A phenylalanine sat at the heart of this binding site, on a strand flanked by acidic residues. It belonged to the target, the sporulation protein YabP from Eubacteriales, and the binder facing it was a nanobody.

The target sequence: MSDEFNKKKHTFFMANRETAEISGVTDVDSFNEEEITAVTDYGEMMIKGSGLQVEALDLETGVLKIGGNVAAVVYTERKVSKSKFGRLFS

The starting nanobody: QVQLVESGGGLVQAGGSLRLSCAASGSIFSNNPAGWYRQAPGKQRELVAAINPDGMTIYADSVKGRFTLSRDNAKNTVYLQMNSLKPEDTAVYYCNVRLSGRYWGQGTQVTVSS

Predicted complex (target, then binder):
Amino acid sequence: MSDEFNKKKHTFFMANRETAEISGVTDVDSFNEEEITAVTDYGEMMIKGSGLQVEALDLETGVLKIGGNVAAVVYTERKVSKSKFGRLFS
Amino acid sequence: QVQLVESGGGLVQAGGSLRLSCAASGSIFSNNPAGWYRQAPGKQRELVAAINPDGMTIYADSVKGRFTLSRDNAKNTVYLQMNSLKPEDTAVYYCNVRLSGRYWGQGTQVTVSS
């Protein structure tokens, strides 16, 4: 069981900038042929490129597989992982 | 103000079908990503299917090949056609749209009996 004290383990593997397997994925926020953004407990992982497609999305295990041409991978920090725990007071 | 109204949930036997609908105020779905999430008891809310304005769809593996998301921009509605339903699909299903934030409907219960 994942709980509030433990972040879901996150890994990133890429082969030939053509395929990638990402674990620890809890959601997909943005998706098109140029950008796919995976939500993880370690930040939002933005994958930029061309011809991008989601080949598999297993949210029970948290695995996202993508294909296409990958040009960049960028993480951005996110706030509290529960979307609005702080929202309870605002 | 965004308003999303889900419908189409219910009780169905395993192997059956349901069609969920989500009607929006205004022409939101033609310009914004939208989709369906579900939350089963004791689990986190999870993405089931989503569509972007260009028509690209993504599906969770657990529903791929069984569920079909579609959009009717003239009716400001997205649909989730759920075929070959399994007890594991039992959950509250939520419609979602992504504008400057995420907007959610009230949810509709889907119960699949064995």

Residues are numbered sequentially along each chain, with no antibody scheme. Every structure and every change in binding here was computed, and none was checked by experiment.

That phenylalanine was target F31, and at the outset the binder's CDR2 surrounded it with A50, N52, M56 and I58. From CDR3, R98 hydrogen-bonded to the backbone of target V28 and D29, while R102 formed salt bridges with target D27 and D29. The framework joined in too, with Y37 on target D27, D61 and K64 along target E55 to D58, and K43 paired with target E60. Each variant was built on the best design up to that point, which we'll call the template.

## Variant 1: A50L and R102N

With A50L and R102N, predicted binding weakened. The binder's leucine still lay against target F31, but its asparagine kept neither of the arginine's salt bridges to target D27 and D29. The pose shifted, and binder R98 picked up a salt bridge to D29. Losing a positive charge was a plausible cause, though the bulkier leucine could have contributed. Neither substitution was kept.

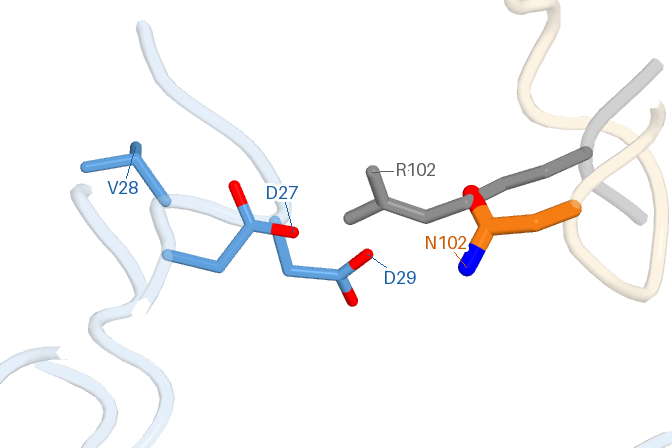
R102N beside target D27, V28 and D29, with the old side chain in gray, the new one in orange and target residues in blue. In every panel, a dashed line is a polar contact in that particular model; only those that persist from model to model count as bonds in the text.

## Variant 2: P33A and G101D

With P33A and G101D, computed binding came out far weaker than for the template, and both were dropped. Neither binder residue, P33 in CDR1 or G101 in CDR3, had been in steady contact with the target, yet the variant had no reliable pose. Proline and glycine both influence loop shape, so a loop may have been disturbed, but we couldn't say which.

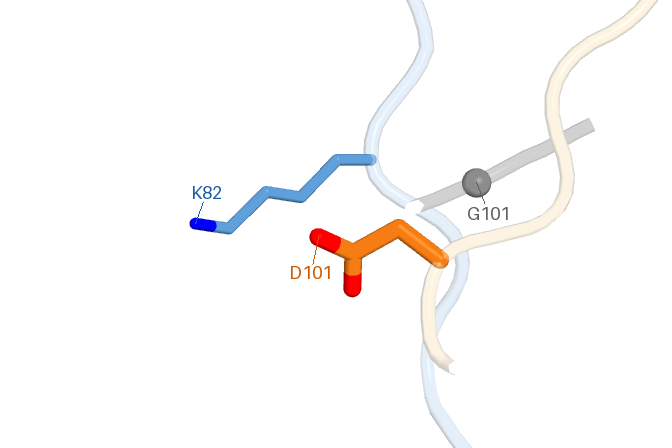
G101D, shown with target K82.

## Variant 3: M56H

Checked in silico, M56H looked like a downgrade. The binder's methionine had nestled against target F31 and N32, whereas histidine only grazed target F31 and E33. A flexible, nonpolar chain probably followed that surface better than a rigid, polar ring could. Methionine stayed.

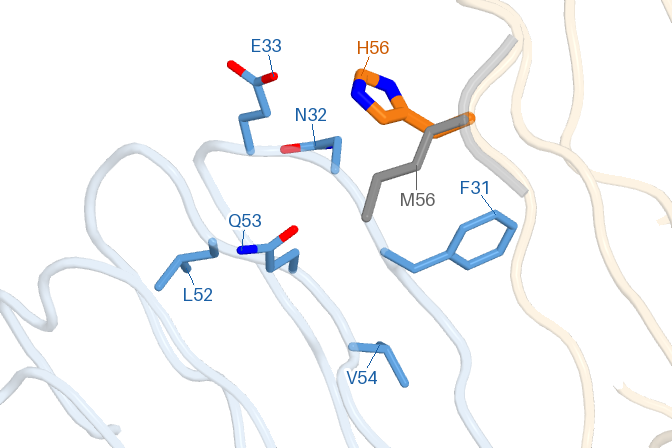
M56H, with target F31, N32, E33 and L52 to V54.

## Variant 4: P33D

If P33D were tested, the prediction was that it would come out ahead of the template. Proline had made no lasting contact, while the binder's new aspartate brushed target D29, S30 and F31. Elsewhere, binder R98 lost its hydrogen bond to the backbone of target V28, and binder D61 came close to the like-charged target D58. Those changes hardly explained a gain, so perhaps CDR1 simply settled better with this residue. The variant became the template.

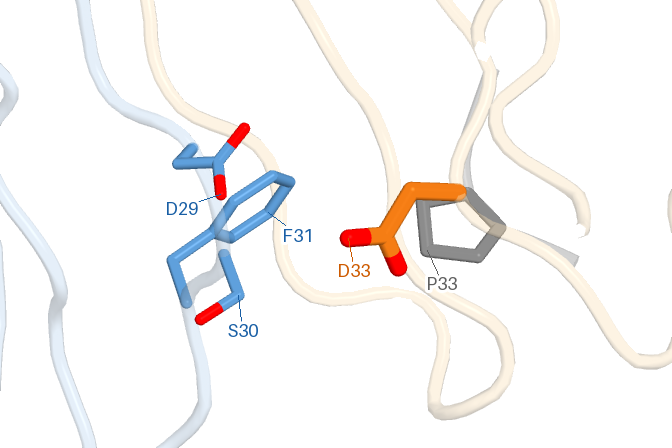
P33D next to target D29, S30 and F31.

## Variant 5: G101E

Modelling G101E suggested better binding to the target, and it was carried forward. Neither glycine nor glutamate touched the target consistently at this CDR3 position, so the contacts offered no explanation. The result did warn us against blaming variant 2 on negative charge here alone.

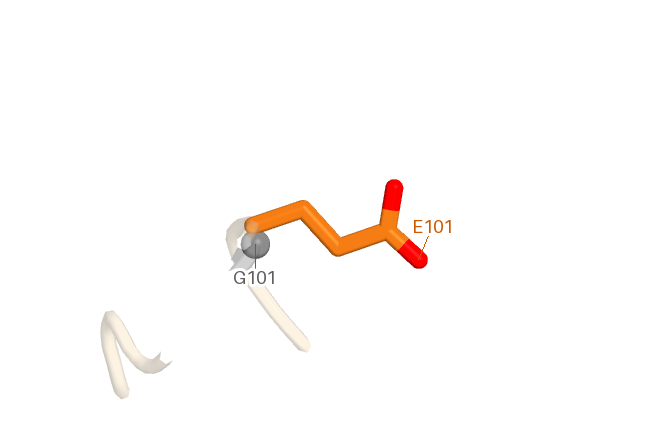
G101E, with no target residue near enough to be drawn.

## Variant 6: I58L

The thing to know about I58L was that it left the predicted interaction about as strong as before. The binder's isoleucine had rested on target V28, F31 and V54, and leucine did the same while also reaching target L57. This hydrophobic patch apparently accepted either shape. With nothing gained, the template kept isoleucine.

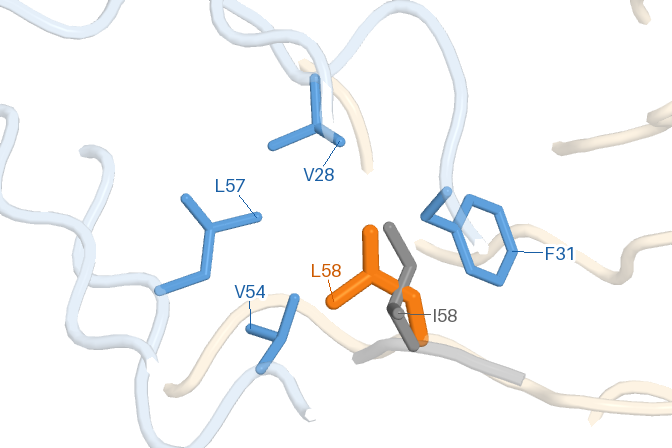
I58L among target V28, F31, V54 and L57.

## Variant 7: T57R

With T57R, predicted binding held steady. The binder's threonine, in CDR2, had only skimmed target F31, and arginine found no steady partner at all. A positive charge seemed to earn nothing without an acid to pair with, and it was not adopted.

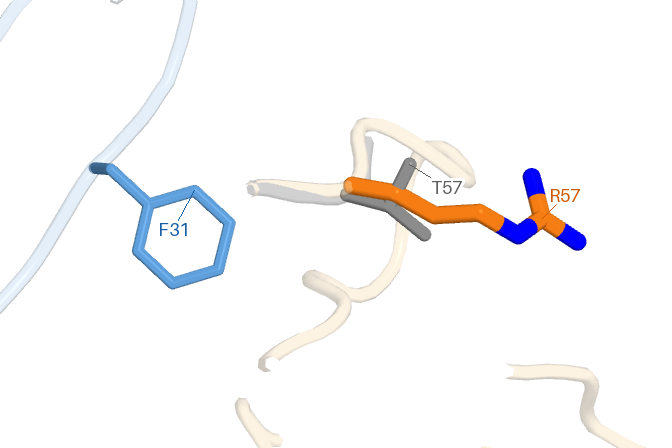
T57R, shown with target F31.

## Variant 8: D33Y

With D33Y, modelled binding came out about equal to the template. Where the binder's aspartate had lightly touched target D29 to F31, tyrosine pressed against S30 and F31 and hydrogen-bonded to the F31 backbone. So a fuller set of contacts brought no advantage, and negative charge was evidently not essential here. Aspartate remained.

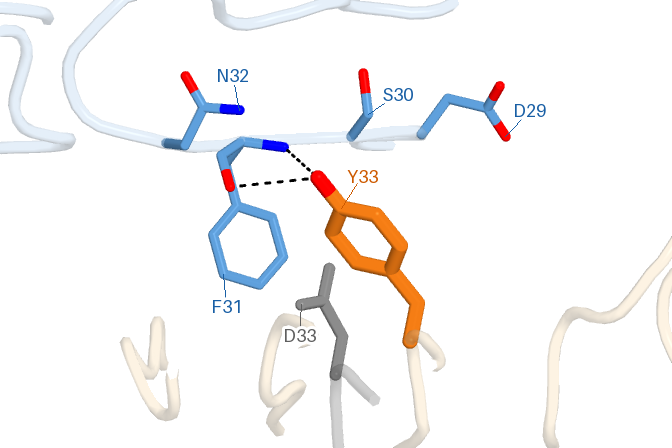
D33Y alongside target D29, S30, F31 and N32.

## Variant 9: T57S

In the calculations, T57S looked like a wash. Serine kept the hydroxyl of the binder's threonine but lacked its methyl group, and the faint contact with target F31 disappeared. As with arginine, that contact appeared to be worth little. The template was unchanged.

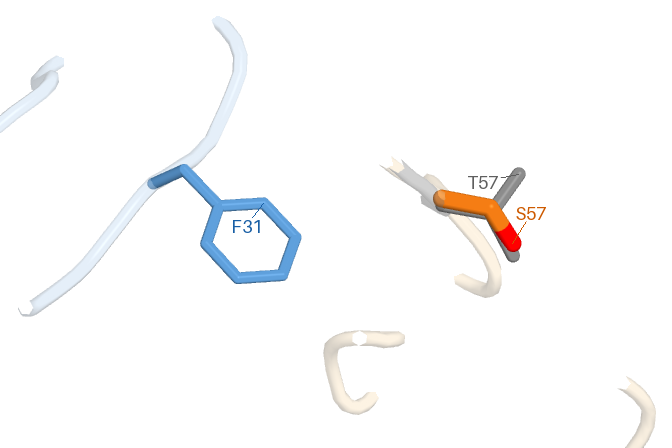
T57S near target F31.

## Variant 10: A34S and T57I

Put to the test, A34S with T57I would be expected to finish ahead of the template. Binder position 34, in CDR1, made no steady contact before or after, and isoleucine at binder position 57 gave up threonine's light touch on target F31. Any benefit was presumably indirect, perhaps through support for the loops, and could not be assigned to either substitution. Both entered the template.

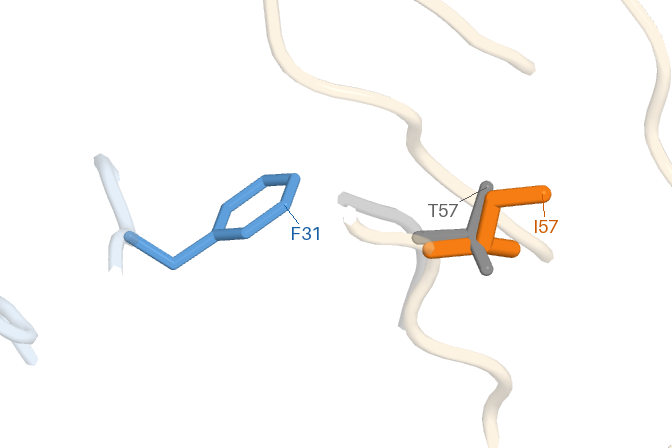
T57I, shown with target F31.

## Variant 11: I51N and R102G

Modelling I51N with R102G suggested much poorer binding, and the pair was discarded. In the template, binder R102 had held target D29 through a salt bridge and a hydrogen bond to its backbone. Glycine did neither, the pose moved, and binder R98 lost its own salt bridge to D29.

Binder position 51 just grazed target F31 either way, although a polar asparagine might have unsettled the base of CDR2. The result echoed variant 1, but again R102 had not been changed alone.

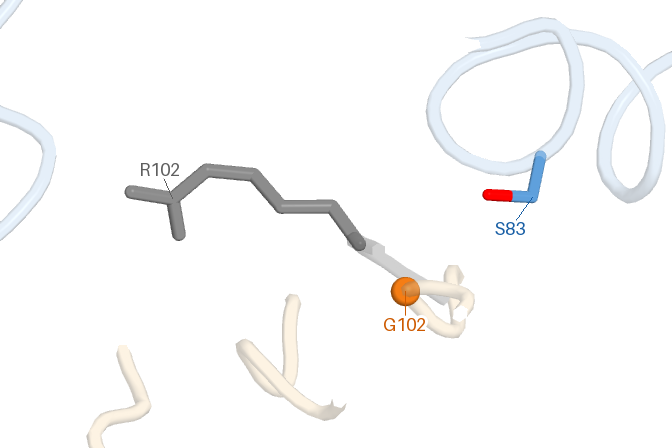
R102G with target S83, the old binder laid onto the new pose.

## Variant 12: R98N

The point about R98N was that it weakened the predicted interaction. The binder's arginine had lain against target D29, bonding to its backbone and pairing with its charge, and asparagine preserved only the backbone hydrogen bond. Binder R102 gained a salt bridge to target D27 while losing its hydrogen bond to the D29 backbone. This single substitution suggested that arginine's reach and charge mattered, and R98 was retained.

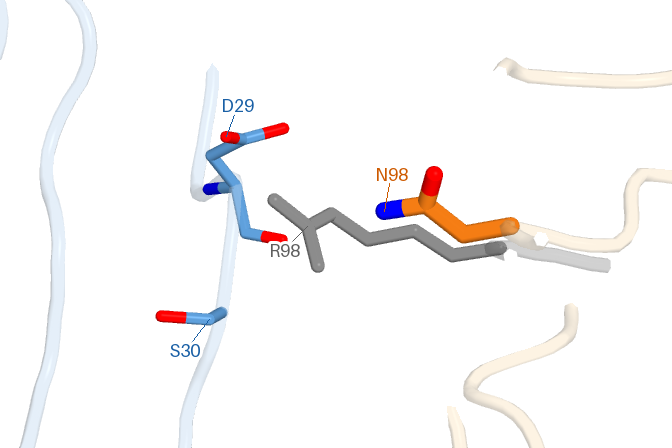
R98N beside target D29 and S30.

## Variant 13: N52Q and R98E

With N52Q and R98E, computed binding fell sharply, and no trustworthy pose emerged. Binder N52 had sat against target F31 and hydrogen-bonded to its backbone, a geometry the longer glutamine might not match. Glutamate at binder position 98 put a negative charge where arginine had paired with target D29, which would invite repulsion. Either could have done damage, and neither went forward.

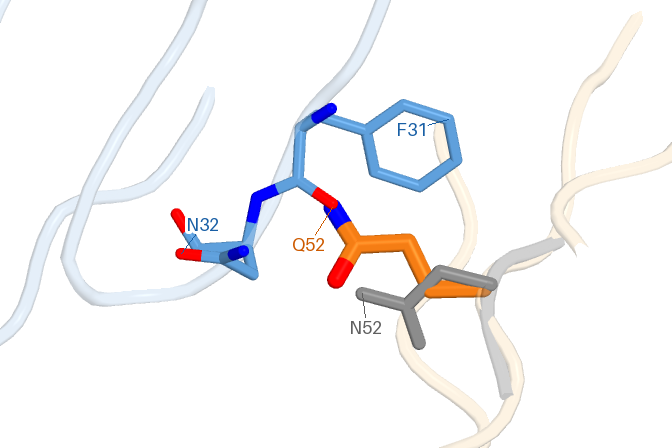
N52Q with target F31 and N32, the variant laid onto the earlier design's pose.

## Variant 14: M56N

With M56N, predicted binding came out far below the template. The close fit of the binder's methionine against target F31 and N32 gave way to glancing contacts with those residues and target E33. Like histidine, the short, polar asparagine seemed unable to cover the aromatic ring, so methionine stayed.

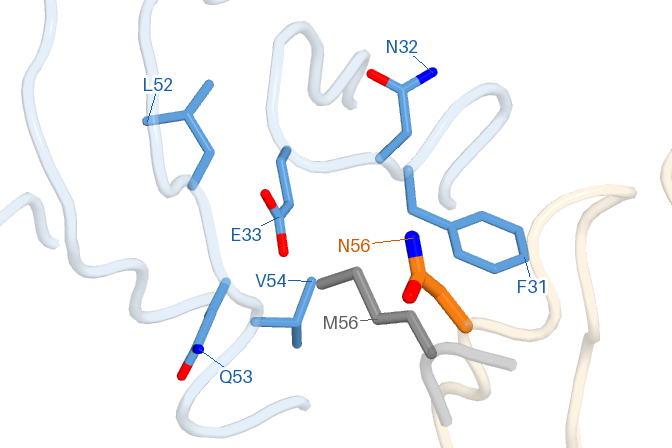
M56N, with target F31, N32, E33 and L52 to V54.

## Variant 15: D33P

Checked computationally, D33P looked like a major downgrade and was rejected. Restoring the binder's original proline removed the light contacts with target D29 to F31. Binder R102 also traded its hydrogen bond to the backbone of target D29 for a salt bridge to target D27.

Since aspartate and tyrosine had fared alike, the advantage may have lain in a residue that freed the backbone and could reach the target strand. Alanine had appeared only alongside G101D, so it could not settle the question.

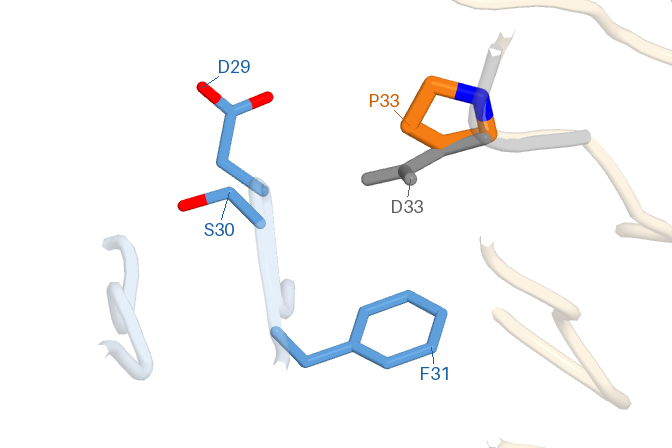
D33P next to target D29, S30 and F31.

## Variant 16: I51F and M56L

If I51F and M56L were tested together, they would be expected to fall far behind the template. Binder position 51 remained at the fringe of target F31, while leucine at 56 only brushed that ring and lost methionine's contact with target N32. The pose shifted, and binder K64 lost its hydrogen bond to the backbone of target E55. Hydrophobicity alone may not have sufficed at 56, though the bulky phenylalanine could equally have distorted CDR2. Both were left out.

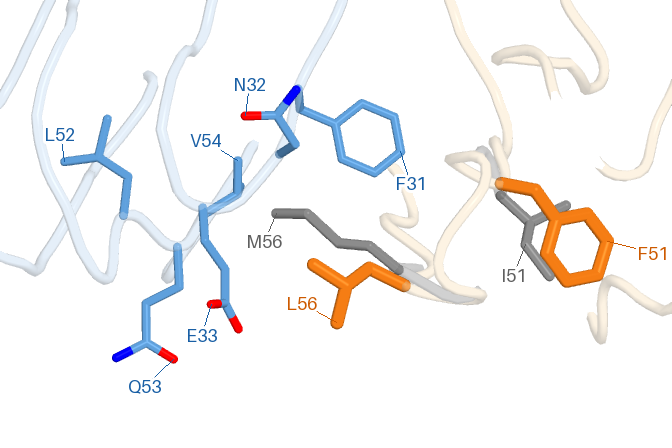
M56L and I51F, with target F31, N32, E33 and L52 to V54.

## What the target asked of a binder

The best design overall was variant 10, carrying P33D, A34S, T57I and G101E. It was predicted to bind far better than the starting nanobody, and its modelled interface was a confident one.

Its sequence: QVQLVESGGGLVQAGGSLRLSCAASGSIFSNNDSGWYRQAPGKQRELVAAINPDGMIIYADSVKGRFTLSRDNAKNTVYLQMNSLKPEDTAVYYCNVRLSERYWGQGTQVTVSS

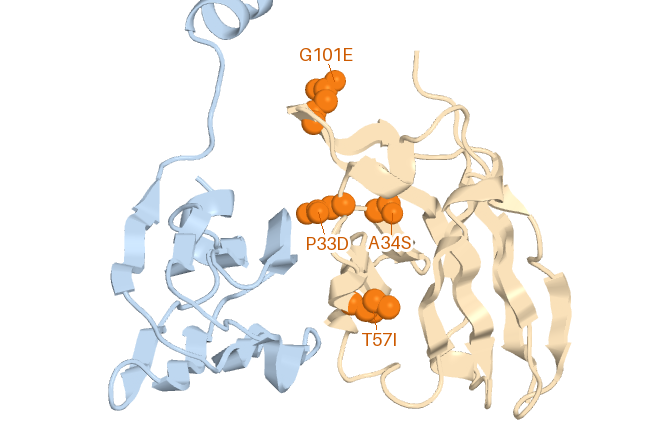
The final complex, with the target in pale blue, the binder in pale orange and the side chains that differ from the start as orange spheres.

The predictions favored, first, a close fit around target F31. That meant flexible methionine at binder position 56 and isoleucine or leucine at 58, which also covered target V28 and V54. Small A50 and hydrogen-bonding N52 completed the binder's grip, though neither was varied alone.

Second, they favored arginines at binder positions 98 and 102 to meet target D29, with the cleaner evidence at 98. The binder's framework supplied the rest, with Y37 on target D27, D61 pairing backbones with target L57, and K64 bonding to the backbone of target E55. Those positions were never varied.

Away from the main contacts, the models preferred aspartate or tyrosine at binder position 33, glutamate at 101, and S34 together with I57. What they advised against in the binder was proline at 33, polar replacements at 56, loss of either CDR3 arginine and, more tentatively, changes to I51.